The target is a probable nicotinate-nucleotide adenylyltransferase from Treponema sp.

Target sequence: MKIAVLGGSFNPIHIGHLALADEVCSVLHYDKLLFIPTYKPPHKEMADSVSAQQRLEMVNLACMEDGRFEVESCEIDRGGLSYTYDTILHLQEKYSGVLEGKIGLVMGDDLLPGFHLWNHASDIASMCQLILAKRPFKKEKGSHANKDKGDYGKVAYATTDLDGNTLYDVNKDPLFKDALSIQNPELMVSSTEIRRRVAEGKPFKYLVPPSVFRYINERAIYGSNCINK

Starting nanobody, numbered sequentially along the chain: QLQLVESGGGLVQAGGSLRLSCTASGFEYAAGWFRQGPGKEREFVASISGDGGSTYYADSVKGRFTISRDNAKNTLYLQMNSLKSEDTAVYYCATPDGDGGNALIPEGMDYWGKGTRVTVSS

Predicted complex (target, then binder):
Amino acid sequence: MKIAVLGGSFNPIHIGHLALADEVCSVLHYDKLLFIPTYKPPHKEMADSVSAQQRLEMVNLACMEDGRFEVESCEIDRGGLSYTYDTILHLQEKYSGVLEGKIGLVMGDDLLPGFHLWNHASDIASMCQLILAKRPFKKEKGSHANKDKGDYGKVAYATTDLDGNTLYDVNKDPLFKDALSIQNPELMVSSTEIRRRVAEGKPFKYLVPPSVFRYINERAIYGSNCINK
Amino acid sequence: QLQLVESGGGLVQAGGSLRLSCTASGFEYAAGWFRQGPGKEREFVASISGDGGSTYYADSVKGRFTISRDNAKNTLYLQMNSLKSEDTAVYYCATPDGDGGNALIPEGMDYWGKGTRVTVSS
Repeated sequence: MKIAVLGGSFNPIHIGHLALADEVCSVLHYDKLLFIPTYKPPHKEMADSVSAQQRLEMVNLACMEDGRFEVESCEIDRGGLSYTYDTILHLQEKYSGVLEGKIGLVMGDDLLPGFHLWNHASDIASMCQLILAKRPFKKEKGSHANKDKGDYGKVAYATTDLDGNTLYDVNKDPLFKDALSIQNPELMVSSTEIRRRVAEGKPFKYLVPPSVFRYINERAIYGSNCINK
Repeated sequence: QLQLVESGGGLVQAGGSLRLSCTASGFEYAAGWFRQGPGKEREFVASISGDGGSTYYADSVKGRFTISRDNAKNTLYLQMNSLKSEDTAVYYCATPDGDGGNALIPEGMDYWGKGTRVTVSS
């Protein structure tokens, strides 16, 4: 069984995540993709976020629509800080009887400039097949926003200092020598925009799976007031 | 709320050394040091991974500065040796709130200390 994993906050899971998962399974021939919701301690939750348990429930609802997809709760079950390295070790043990080859680690290419600073990054890159996905959005956090906002379809692969000298270049790092790039659809959808639309009473029905749409409205989360009957 | 507090700044003669510390209520991810000189924008100095296994330095400080961390004490360090007048700045520690940012630029950081001043006299 070839297994790939996609970590994220999934706040909420949306069609962009599902389209990426479908591409990984269909094009790279992974039999199963595990969605792995992250745990965030309460002091780090965003004001418009929901509980870890609610994020897990929405991912599970989305996965029930496709037999290739499964939610993996291990990071939430551990609570506290969970590094990707520990998650990969856990999954290698859990699937040791059925796992074929390396776990595919799906990464949005927006994560690449920072990946070399993850805990055990070189071990992760050797233990996993890195799968690099195109992401059409920069992070859109207000005071936390990335300054490189001018390129919706591309991540800057070189980080420069104020004098224009290269600090770090992803394309020159041997860490990614065996990474596979995929040509996934670049959908202009983000969890942040969905949360904003829900709070403002704007349409979001076709940005998430039908079961997730109903869950958001029935539980009145993200500021939903059920006006979309 | 994550709180970051820098210490260890001061006046030092060129060629001297200082050790900066940054204590937090919790360090969970990468962390780094940035500095802002007189009339300049805040610039990258050094970053370290959450487990301390990987480090990265601005070219201007390579070989002179060493970043380290003690996760048991939630403390980040910057050992500054062979100090030069151009190292005069307010030094800030910073950390992201998760896996999302570029820890080599100020925009990739979510929490900041108030800074500690370092003055290098000739």

Every structure and outcome here is a prediction, and none comes from an experiment.

## Mutant 1: D51T, S54W, G100M

The binder's D51 rests against target N119 and shares a backbone hydrogen bond with it. S54 grazes target H116 and L117, and G100 grazes target L111. Were the binder to take on D51T, S54W and G100M, the predicted result would be a large loss of binding. No reliable pose emerges. Crowding by tryptophan or methionine is plausible, but I cannot separate the edits.

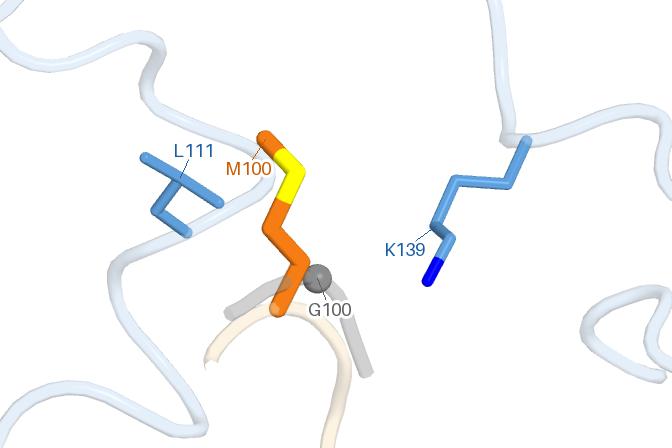
G100M, overlaid on the earlier pose, with the old side chain gray, the new one orange, and target L111 and K139 blue. Throughout, dashed lines are the polar contacts of just the one model drawn; a bond that most other predictions lack is treated as absent in the text.

## Mutant 2: S49L, N102S, D110T

Binder S49 sits against target L117, N102 touches target P113 and hydrogen-bonds to T159, and D110 just reaches target K141. My prediction is that S49L, N102S and D110T together weaken binding severely. The binder cannot be placed with confidence, so the cause stays open, and the starting design remains the baseline.

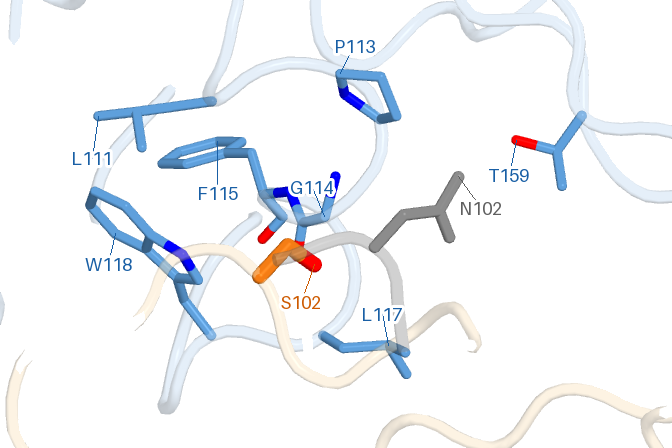
N102S, overlaid on the earlier pose, near target P113, G114 and T159.

## Mutant 3: D99R

The binder's D99 lies against target W118. Carrying D99R, the modelled complex appears more stable than the baseline, and the edit is kept.

The arginine still touches target W118, adds a backbone hydrogen bond there, forms a salt bridge with E75, and hydrogen-bonds to T84 and the S82 backbone. Binder Y29 also gains a bond to that backbone, while binder E28 loses its salt bridge to target K44. The longer side chain probably reaches polar partners that aspartate cannot.

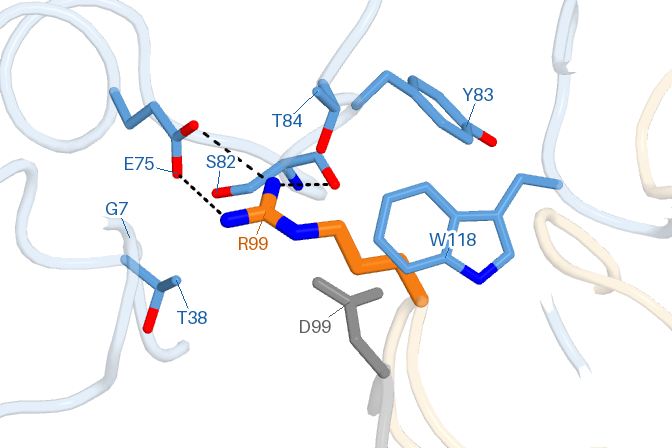
D99R among target E75, S82, T84 and W118.

## Mutant 4: G50N, R99L, N102T

Binder G50 brushes target L117 and N119, R99 holds the polar network just described, and N102 meets target P113 and T159. In the G50N, R99L and N102T mutant, the computed interaction is greatly weakened, with no dependable pose. Leucine cannot make arginine's side-chain bonds, which is a likely cost, though the other edits may contribute.

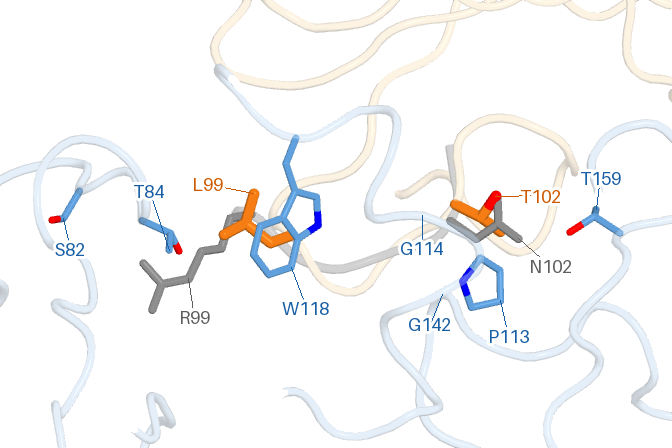
R99L and N102T with target S82, T84, P113, W118 and T159.

## Mutant 5: Y29M

Binder Y29 lies against target L81 and Y83 and hydrogen-bonds to the S82 backbone. For Y29M, the predicted verdict on binding is strongly unfavorable. This edit alone leaves no trustworthy pose. Methionine is hydrophobic but has neither ring nor hydroxyl, so I infer that this patch needs a flat face, a hydrogen-bond donor, or both.

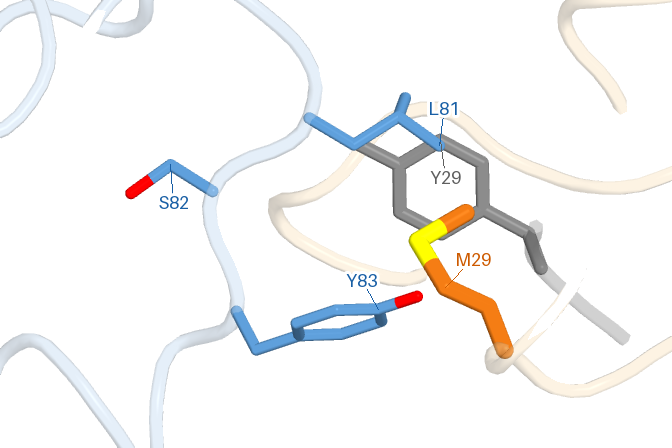
Y29M beside target L81, S82 and Y83.

## Mutant 6: L104D

In the baseline, binder L104 leans on target Y168. L104D raises a flag for a large predicted loss of affinity.

The aspartate hydrogen-bonds to target H116, binder E28 regains target K44, and binder I105 meets target T159. However, binder Y29 loses target L81, and N102 loses its bond to target T159. Putting a charge at a hydrophobic contact probably costs more than the new bonds repay.

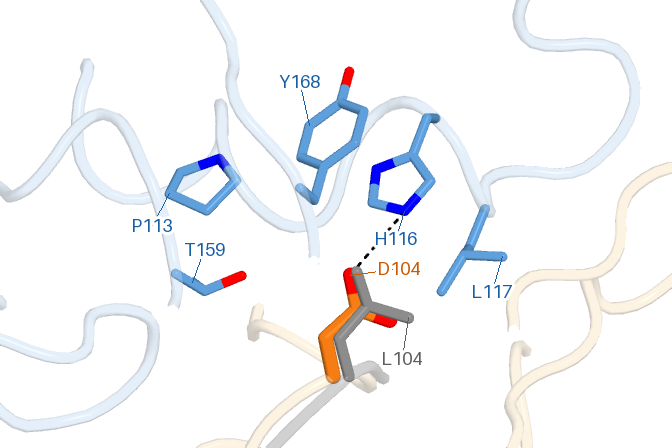
L104D near target H116, L117, T159 and Y168.

## Mutant 7: S49T, G50E, R99G

Binder S49 and, more lightly, G50 touch target L117, while R99 engages target E75, S82, T84 and W118. Were the binder to adopt S49T, G50E and R99G, the expected result would be far weaker binding. No convincing pose is found. Removing the side chain at 99 is an obvious suspect, but glutamate at 50 may also fit poorly.

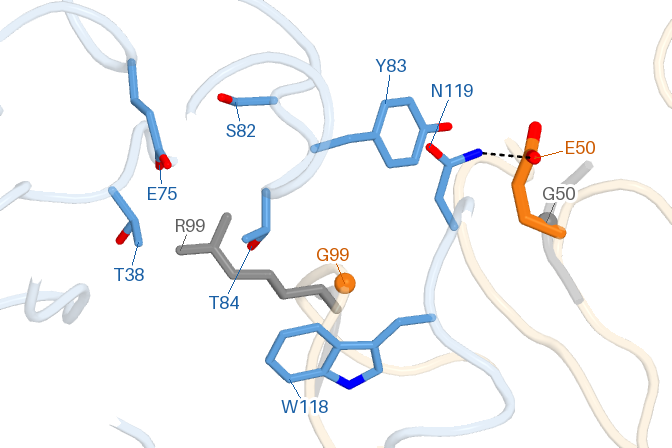
R99G and G50E with target E75, T84, W118 and N119.

## Mutant 8: E28T, S49V, R99E

Binder E28 lies against target L81 and Y83, hydrogen-bonding to the latter. S49 touches target L117, and R99 has its network around target E75, T84 and W118. My prediction is that E28T, S49V and R99E together strengthen binding greatly, and all three enter the baseline.

T28 keeps target L81 and the backbone bond to Y83, and V49 offers target L117 a more hydrophobic partner. E99 gives up the salt bridge and the S82 bond but nestles against target Y83, T84 and W118. It hydrogen-bonds to both the side chain and backbone of T84 and retains the backbone bond to W118. Meanwhile, binder Y56 and L104 lose target Y168, and N102 loses target P113.

Since both charges at 99 appear in improved designs, I suspect reach and hydrogen bonding matter more than sign. Still, no single edit can claim this gain.

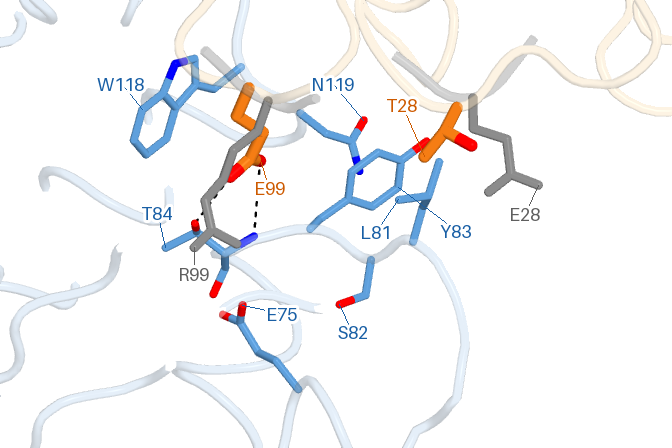
R99E and E28T with target L81, Y83, T84 and W118.

## Mutant 9: G108Y

Binder G108 has no lasting contact with the target. With G108Y, the modelled complex looks much less stable than the baseline. The tyrosine touches target K141 and bonds to its backbone, and binder I105 picks up target T159. These gains do not explain the result; perhaps the loop needs glycine's flexibility.

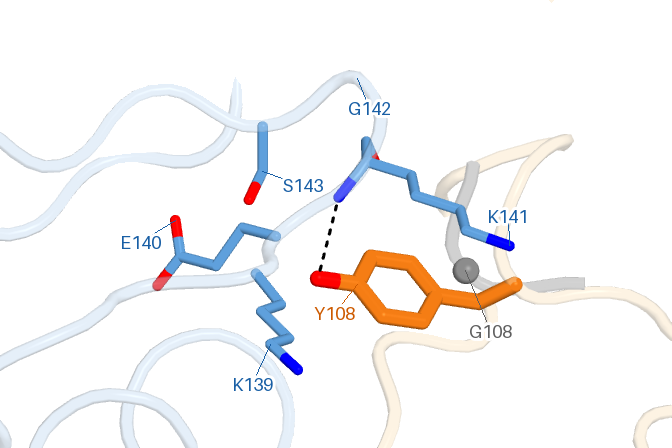
G108Y beside target E140, K141 and G142.

## Mutant 10: G100W

Binder G100 only skims target L111 and W118. In the G100W mutant, the predicted interaction is much weaker. The indole presses against target T38, L111 and W118, but the pose shifts. Binder D59 gains target N165 and E99 bonds to the target's N119 backbone, while Y29 loses target L81 and S82. The bulk seems to pry the binder away from more valuable contacts.

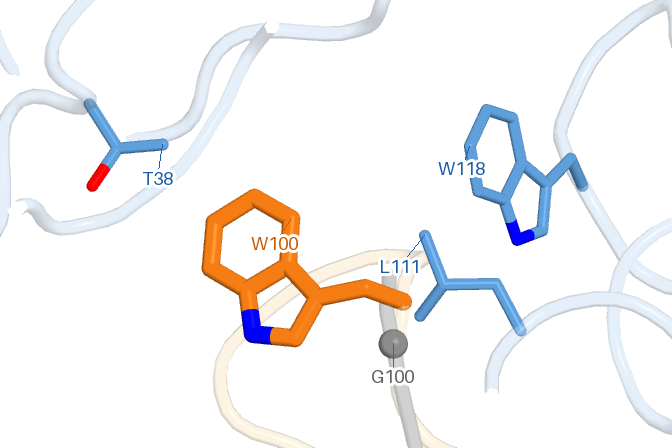
G100W with target T38, L111 and W118.

## Mutant 11: E107Y

Binder E107 has no consistent partner on the target. For E107Y, the computed verdict on binding is heavily unfavorable. No reliable pose remains, and the contacts offer no explanation.

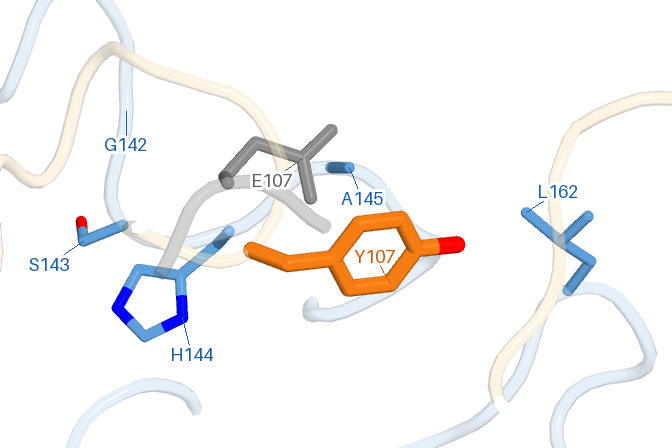
E107Y, overlaid on the earlier pose, near target S143, H144 and L162.

## Mutant 12: G50T, G100Q, G108T

Binder G50 now grazes target Y83 and N119, G100 skims target L111 and W118, and G108 has no regular partner. The flag on G50T, G100Q and G108T is a steep predicted drop in affinity. The binder's placement becomes uncertain. Any of these glycines might supply clearance or a backbone shape that larger residues cannot.

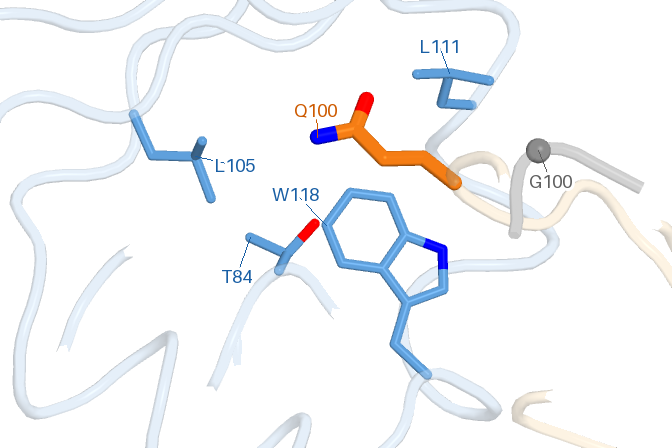
G100Q near target T84, L111 and W118.

## Mutant 13: A103L

Binder A103 lightly touches target L117. Were the binder to carry A103L, the predicted result would be a loss of binding, though milder than the other losses so far. The leucine makes fuller contact with target L117, so the contacts alone do not account for the decline.

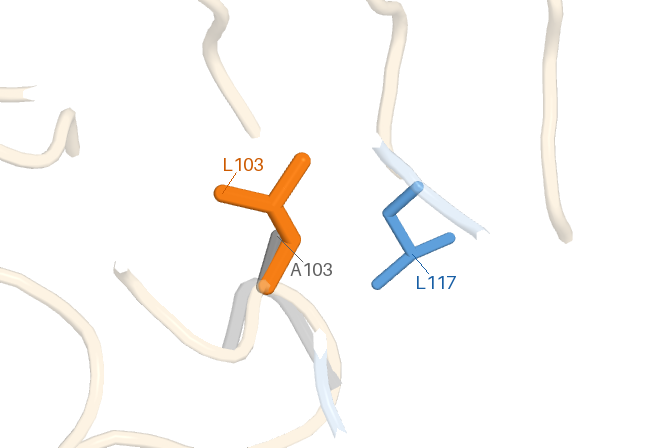
A103L beside target L117.

## Mutant 14: G50L, G101K, I105V

Binder G50 brushes target Y83 and N119, G101 has no persistent contact, and I105 grazes target T159 and T160. I expect G50L, G101K and I105V together to weaken binding sharply.

L50 finds no stable partner, K101 just reaches target G114, and V105 rests on target H144. Binder D51 gains target H120, Y29 trades target L81 and S82 for L117 and W118, and E99 loses its backbone bond to target W118. Disturbing Y29 and E99 is the likely cost, whichever edit causes it.

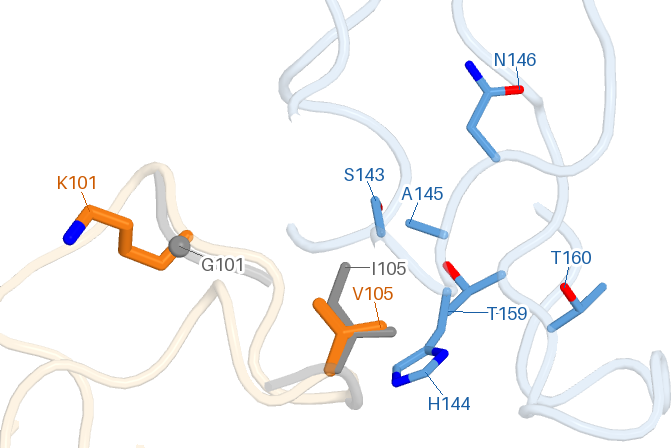
I105V and G101K with target H144, T159 and T160.

## What the target wants

The best design is mutant 8, carrying E28T, S49V and D99E relative to the start, with a confident interface and far better predicted binding.

Final sequence: QLQLVESGGGLVQAGGSLRLSCTASGFTYAAGWFRQGPGKEREFVASIVGDGGSTYYADSVKGRFTISRDNAKNTLYLQMNSLKSEDTAVYYCATPDGEGGNALIPEGMDYWGKGTRVTVSS

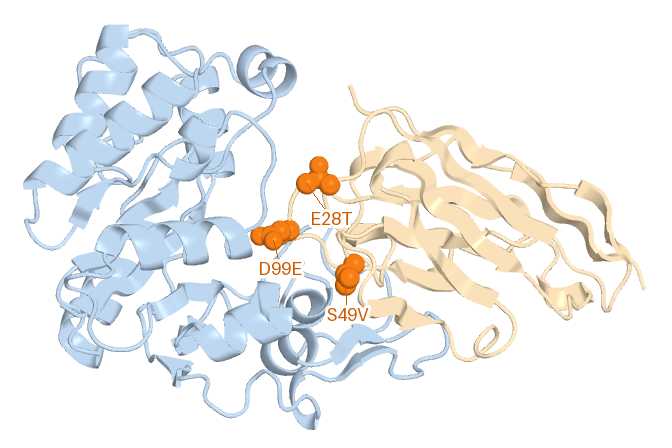
The final complex, target pale blue and binder pale orange, with E28T, S49V and D99E as orange spheres.

The predictions favor tyrosine at binder position 29, against target L81, S82 and Y83, and a long, hydrogen-bonding side chain at 99, reaching target T84 and W118. The best combination has glutamate there, threonine at 28, and valine at 49 against target L117. Leucine is favored over aspartate at 104, where it ends up against target L117 and L167.

Around these, binder D51 bonds to target N119, Y56 to the target's H116 backbone, and N102 to target T159, while D97 pairs with target K44. None of these supporting positions is tested alone.

The predictions disfavor adding bulk at binder 100, 103, 107 or 108. Every mutant replacing G50 also fares badly, though always alongside other edits. Extra contacts are a poor trade here whenever Y29 loses its hold on target L81.